Biochemist: The site has a methionine on a strand, flanked by loops rich in polar residues. It belongs to a transcobalamin-like C-terminal domain-containing protein from Loigolactobacillus, and the binder is a nanobody, numbered sequentially along its chain.

The target is: MQKLVKITTIFTLSVGLLGASAQPVAAAKAKTVKAQITLTVDHKKVSTKKVTTTSKQTLMKVMKQHYQIKEDNGMITAINGHKQNTKAQKYWLYKINGKDATKGAAATYLKNNDKVSFTLNASK

The starting nanobody is: QVQLVETGGGLVQPGGSLRLSCTASGFPLSFFDGTWYRQAPGKQRELVAVIGASGSAINYTDSVRGRFTISRDNTKNMVYLQMNSLKPEDTAVYYCNVGAYMSWGQGTQVTVSS

In silico complex, binder last:
């Protein structure tokens, strides 16, 4: 029996800017990120790509740059024509470095040497 | 048709209770952290409560701790917010989300008024 306990606390601290001039703050320099993305459909690996991106791009943006992506409300529903199937309980889910992601790709940023695995299997 | 739909809001007197429900369609909610947010008129949307994908790792913003209880039923693809001892400052539109920042749904209005 696999333990799927992921402890993710999502608290966002919003800081308002008051009284400041409209000068742009020097943006933190985006760092180059190299990662590997693997797609598996029905237990068969169908793609492995090494990708170069930056620390400021989301995983969703990276996926759209390298694959044909369909999304619905922030969730990936097809990759390269491989569609999820709600009746068969087949969904696109992903892991980063072997750990199940509990955030959508649009809220996820990659770190250098990340190994990302997208899998379309029955989720039972 | 991936969506989250909030229900259970309404008008209630101070000290009253409401139970909000969040129903997920088109994706398995059980793989994501569940979150509740609220937005009062003229204010920024704020986090209210979070529950981990497995039903543990529960946390609340300070203003609701001890009064609100977040829970989930992964077999029904649902997340809940039990709100007790409601106060006028709890008046807001309540939104659910997953740990990812999906597009916001319509939310459900909670109004606490004497």
């Amino acid at each position: 029996m696999q333990k799927l306990v992921k402890i993710t606390t999502i608290f966002t601290l919003s800081v308002g800017l008051l009284g400041a001039s409209a000068q742009p703050v020097a943006a933190a320099k985006a760092k180059t990120v190299k990662a590997q993305i693997t797609l598996t459909v029905d237990h068969k690996k169908v793609s492995t790509k090494k990708v170069t991106t930056t620390s400021k791009q989301t995983l969703m943006k990276v996926m759209k740059q390298h694959y044909q992506i369909k999304e619905d409300n922030g969730m990936i529903t097809a990759i390269n024509g491989h569609k999820q199937n709600t009746k068969a309980q087949k969904y696109w889910l992903y892991k980063i470095n072997g750990k199940d992601a509990t955030k959508g790709a649009a809220a996820t940023y990659l770190k250098n040497n990340d190994k990302v695995s997208f899998t379309l299997n029955a989720s039972k | 048709q991936v969506q989250l739909v909030e229900t259970g809001g309404g008008l209630v007197q101070p000290g009253g209770s409401l139970r909000l429900s969040c129903t997920a369609s088109g994706f398995p909610l059980s793989f994501f952290d569940g979150t509740w947010y609220r937005q009062a008129p003229g204010k920024q949307r704020e986090l209210v409560a979070v529950i981990g994908a497995s039903g543990s790792a529960i946390n609340y913003t300070d203003s609701v701790r001890g009064r609100f209880t977040i829970s989930r039923d992964n077999t029904k693809n649902m997340v809940y917010l039990q709100m007790n001892s409601l106060k006028p400052e709890d008046t807001a539109v309540y939104y659910c989300n997953v740990g990812a920042y999906m597009s916001w749904g319509q939310g459900t209005q909670v109004t606490v008024s004497s």

Structural biologist: Every structure and change in binding here comes from a model's assessment of the interface, not from measurement.

Biochemist: The first step is G99S, in the nanobody's CDR3. What does the glycine touch?

Structural biologist: Nothing dependable, since the model cannot place the starting design with confidence. Predicted binding is essentially unchanged. The serine version is equally unsettled, so the start remains the current lead.

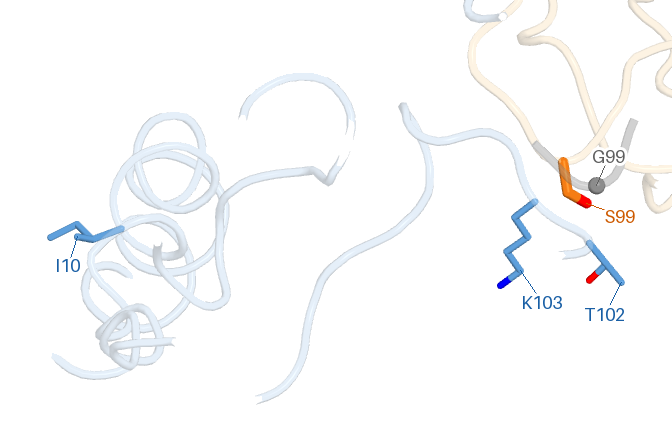
G99S near target I10, T102 and K103, with the old side chain gray, the new one orange and target residues blue. Throughout, dashed lines are the polar contacts of just the one model drawn; the discussion ignores those that don't recur across predictions.

Biochemist: What about S30R, in CDR1?

Structural biologist: That serine has no assignable partner either. The replacement improves predicted binding and is kept. Arginine hydrogen-bonds to target Q89, and its long reach may help anchor the loop.

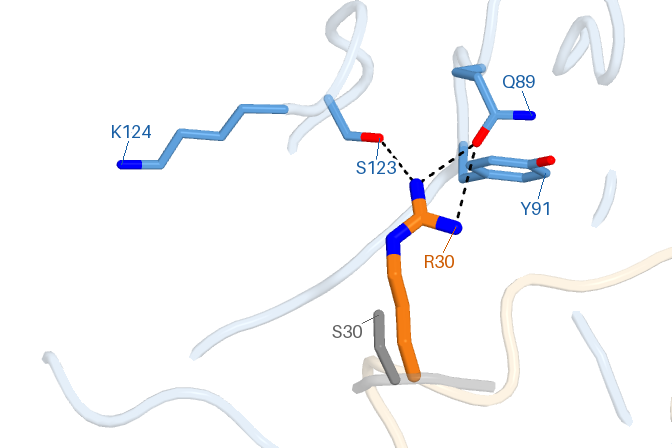
S30R with target Q89, Y91, S123 and K124.

Biochemist: Next is D33N+S103F.

Structural biologist: Binder D33 hydrogen-bonds to target T102, both backbone to backbone and through a side chain, while binder S103 hydrogen-bonds to target N73. Predicted binding is sharply reduced, and no reliable pose remains. Either replacement could disturb those bonds, so neither can be singled out.

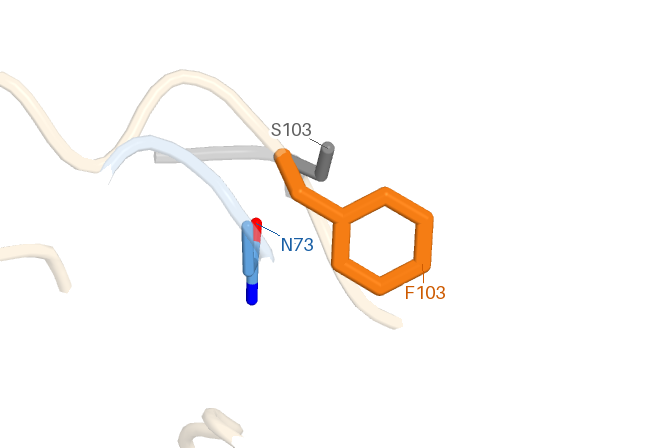
S103F overlaid on the earlier design's pose, beside target N73.

Biochemist: And F32Y?

Structural biologist: This CDR1 ring rests against target M75, L93, T102 and K103. With tyrosine, predicted binding is improved, giving a new current lead. The ring now contacts only M75 and K103. A hydroxyl may suit these partly polar surroundings, but the contacts do not explain the gain.

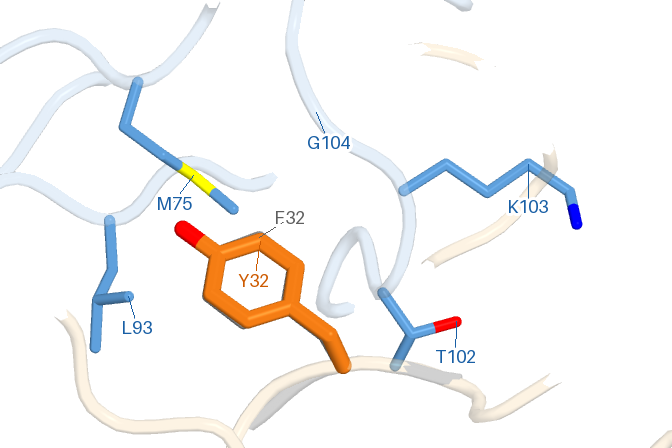
F32Y among target M75, L93, T102, K103 and G104.

Biochemist: Does F31Y behave similarly?

Structural biologist: Binder F31 lies against target L93 and S123. Here predicted binding is reduced. Tyrosine keeps L93 but loses S123, and the pose shifts, with binder R30 trading a hydrogen bond to the target's K124 backbone for one to S123. There may be little room for the hydroxyl.

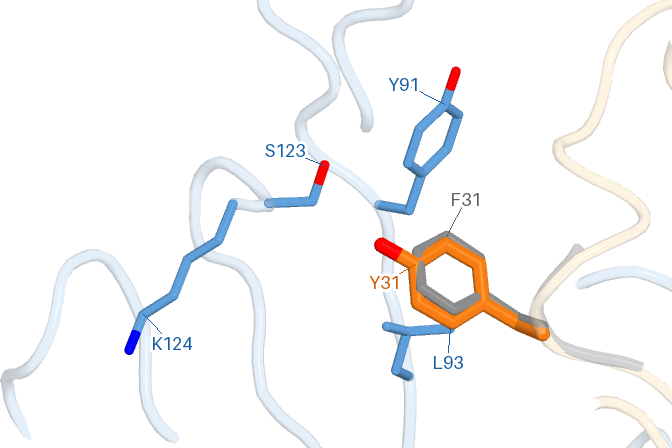
F31Y beside target Y91, L93, S123 and K124.

Biochemist: What if that position gets F31L?

Structural biologist: Leucine replaces the same ring against target L93 and S123. Predicted binding is greatly reduced, and the docking becomes uncertain. Being hydrophobic is apparently not enough, so phenylalanine's flat shape probably matters. It stays.

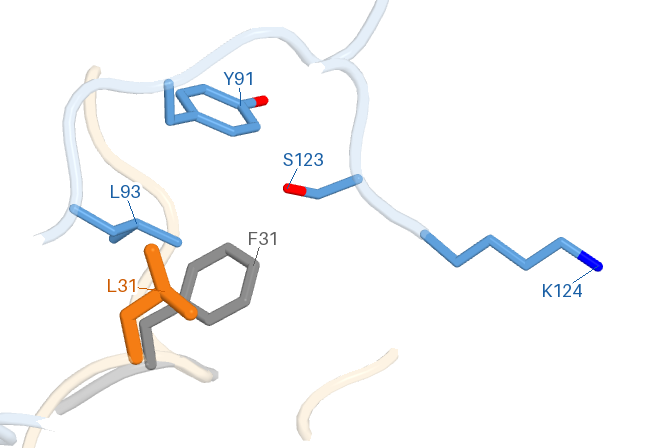
F31L overlaid on the earlier design's pose, near target Y91, L93, S123 and K124.

Biochemist: How does D33A fare?

Structural biologist: It removes the carboxylate from the residue bonded to target T102. The result is heavily reduced predicted binding, with no settled pose. Alanine can still make backbone bonds, which suggests that the aspartate side chain holds this contact together.

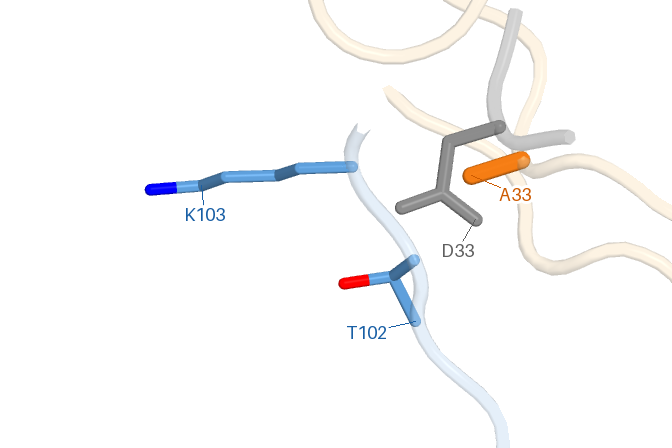
D33A beside target T102 and K103.

Biochemist: Then comes G99V+Y101F, in CDR3.

Structural biologist: Binder G99 only grazes target K103 and A107, while binder Y101 contacts target G74, M75, G104, A106 and A107. Predicted binding is improved, and both replacements carry forward. V99 lies against target K103 and forms a backbone hydrogen bond with G104. F101 settles on target N73 and M75, and binder A100 now meets G104. In CDR1, G26 gains a hydrogen bond to target Q84, and Y32 regains target T102. The loop seems better seated, though neither replacement alone can take the credit.

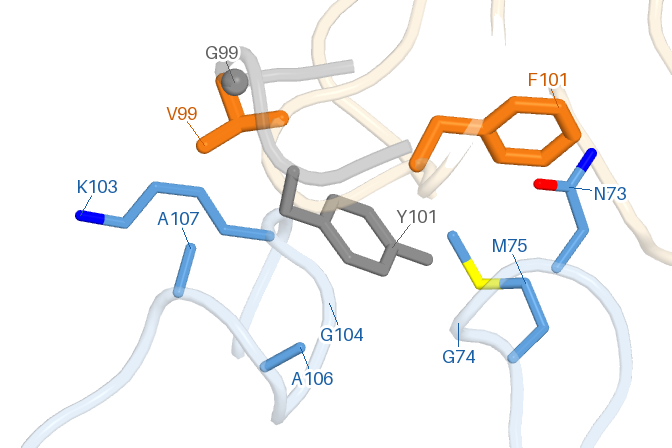
G99V+Y101F with target N73, G74, M75, K103, G104, A106 and A107.

Biochemist: What happens with M102R?

Structural biologist: The binder's methionine touches target N73 and G74, with a backbone hydrogen bond to N73. Arginine brings improved predicted binding and joins the current lead. It keeps those contacts and adds further hydrogen bonding to N73 and a salt bridge to target E71. That attraction probably outweighs the nearby positive charge of target K64 and binder F27's lost contact with target M75.

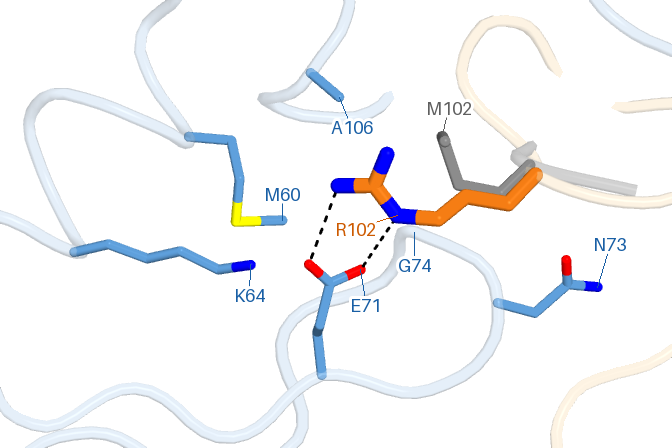
M102R with target K64, E71, N73 and G74.

Biochemist: Back in CDR1, what about D33H?

Structural biologist: The aspartate is still hydrogen-bonded to target T102. Predicted binding is strongly reduced. Histidine touches T102 without those bonds, while binder R30 loses target Q89 and binder A53 loses T102. The bulkier ring probably cannot reproduce aspartate's bonding geometry.

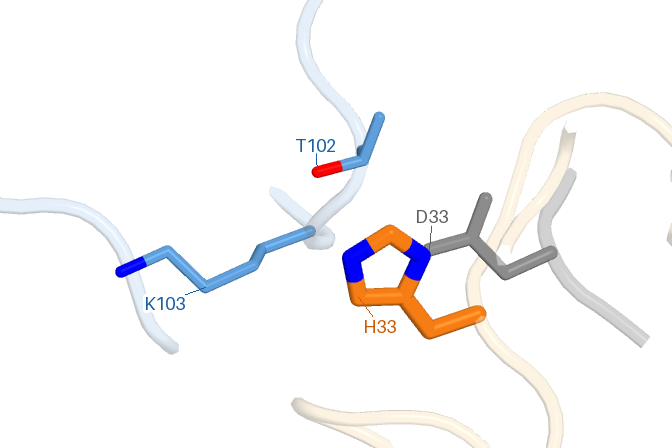
D33H beside target T102 and K103.

Biochemist: The next step is Y32E+R102A.

Structural biologist: Binder Y32 now covers target M75, L93, T102 and K103, and binder R102 holds target E71, N73 and G74. Together the replacements leave predicted binding much reduced, and the model cannot dock the variant convincingly. Losing the ring, losing the salt bridge, or both could be responsible.

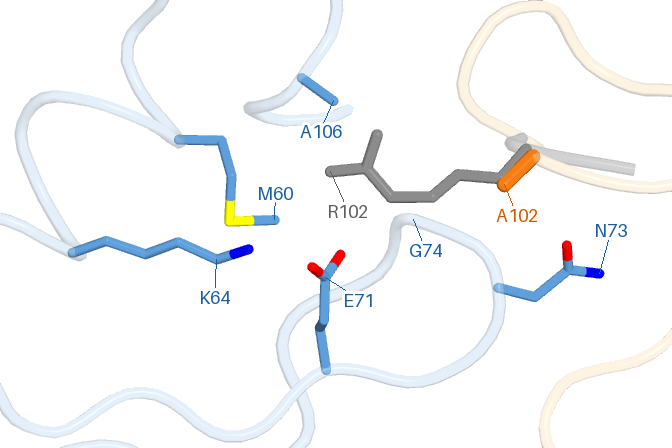
R102A near target K64, E71, N73 and G74.

Biochemist: And F101T?

Structural biologist: The phenylalanine sits against target N73 and M75. Predicted binding is reduced by a wide margin. Threonine keeps only N73. Binder F27 and A100 pick up M75, but binder V98 loses it, and G26 loses its bond to target Q84. A small polar side chain probably covers the methionine too poorly.

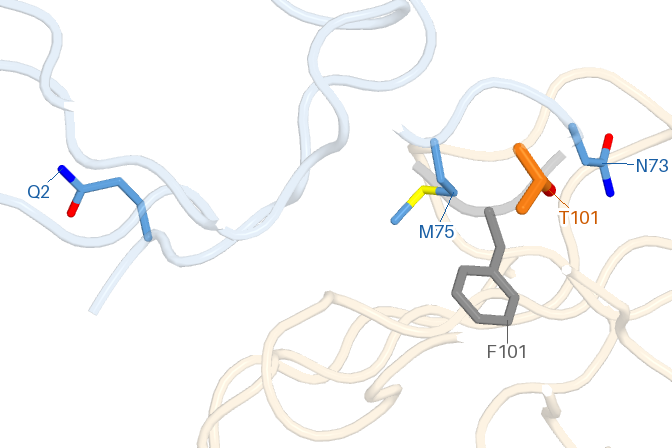
F101T with target Q2, N73 and M75.

Biochemist: What does V99S do?

Structural biologist: The valine touches target K103 and bonds to the backbone of target G104. Predicted binding is about the same, so valine stays. Serine preserves these interactions, although binder Y32 slips off target T102. The backbone may matter more here than the side chain.

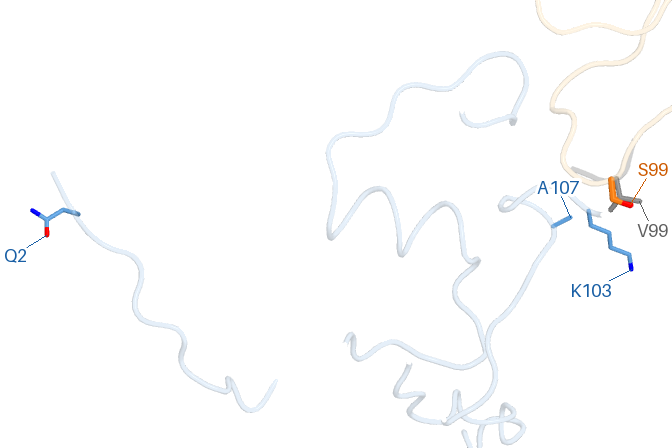
V99S near target Q2, K103 and A107.

Biochemist: How about F101L?

Structural biologist: Again the ring against target N73 and M75 is replaced. Predicted binding is reduced, though less than with threonine. Leucine reaches the same partners, and binder F27 gains M75, so the contacts alone do not explain it. A broad ring may simply fit the sulfur-bearing side chain better.

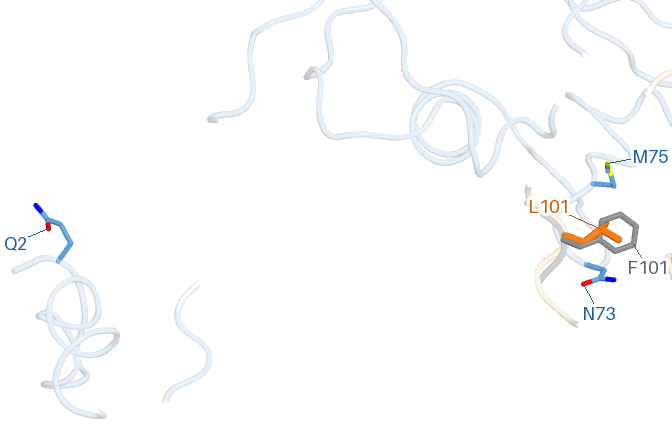
F101L with target Q2, N73 and M75.

Biochemist: What follows from G26T+N97Q?

Structural biologist: Binder G26 hydrogen-bonds through its backbone to target Q84, whereas N97, in CDR3, has no lasting target contact. This pair reduces predicted binding. T26 loses the bond and only brushes target T86, and Q97 finds no steady partner. Binder V2 also leaves target N73, and V98 leaves M75. Glycine's flexibility may matter, but the replacements are not separated.

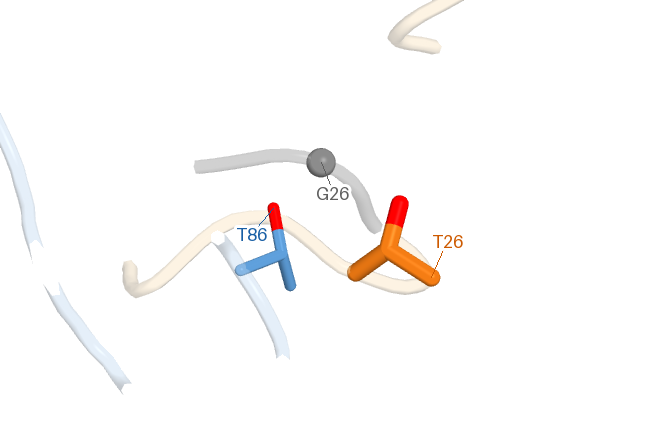
G26T beside target T86.

Biochemist: And N97L+R102Q?

Structural biologist: Binder N97 has no regular partner, while R102 bridges to target E71 and bonds to N73. Predicted binding is severely reduced, with no trustworthy pose. Neutral glutamine cannot form the salt bridge, but leucine might also disturb the loop's base.

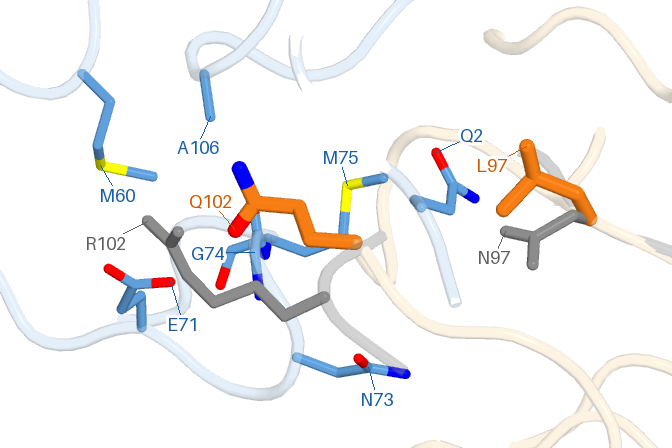
N97L+R102Q overlaid on the earlier design's pose, near target E71, N73, G74 and M75.

Biochemist: What about R102K?

Structural biologist: It replaces that same arginine facing target E71, N73 and G74. Predicted binding is effectively unchanged, and arginine is retained. Lysine reproduces the salt bridge and other contacts, suggesting that a long, positive side chain is what counts.

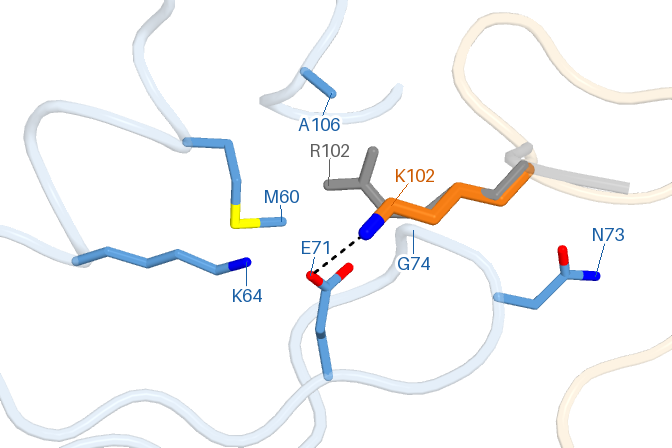
R102K with target K64, E71, N73 and G74.

Biochemist: Which design comes out best overall?

Structural biologist: The one carrying S30R+F32Y+G99V+Y101F+M102R. Its predicted binding is greatly improved over the start, and its modelled interface is confident.

Its sequence is: QVQLVETGGGLVQPGGSLRLSCTASGFPLRFYDGTWYRQAPGKQRELVAVIGASGSAINYTDSVRGRFTISRDNTKNMVYLQMNSLKPEDTAVYYCNVVAFRSWGQGTQVTVSS

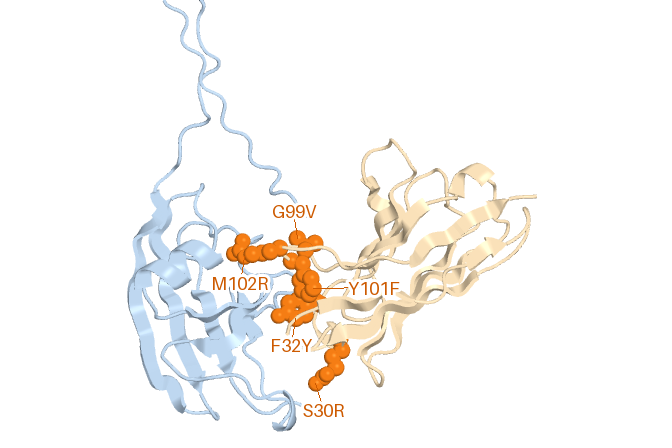
The final complex, with the target pale blue, the binder pale orange and side chains that differ from the start as orange spheres.

Biochemist: So what does this target want from a binder?

Structural biologist: The predictions favor aromatic rings around target M75 and L93, with phenylalanine at binder positions 31 and 101 and tyrosine at 32. Around those, they favor binder D33 bonded to target T102, binder R30 reaching target Q89, and arginine or lysine at binder 102 paired with target E71. Binder 99 accepts valine or serine, either making the backbone bond to target G104.

They disfavor leucine or tyrosine at binder 31, leucine or threonine at 101, and alanine or histidine at 33. Keeping binder G26, N97 and S103 also looks prudent, although their replacements appear only in pairs.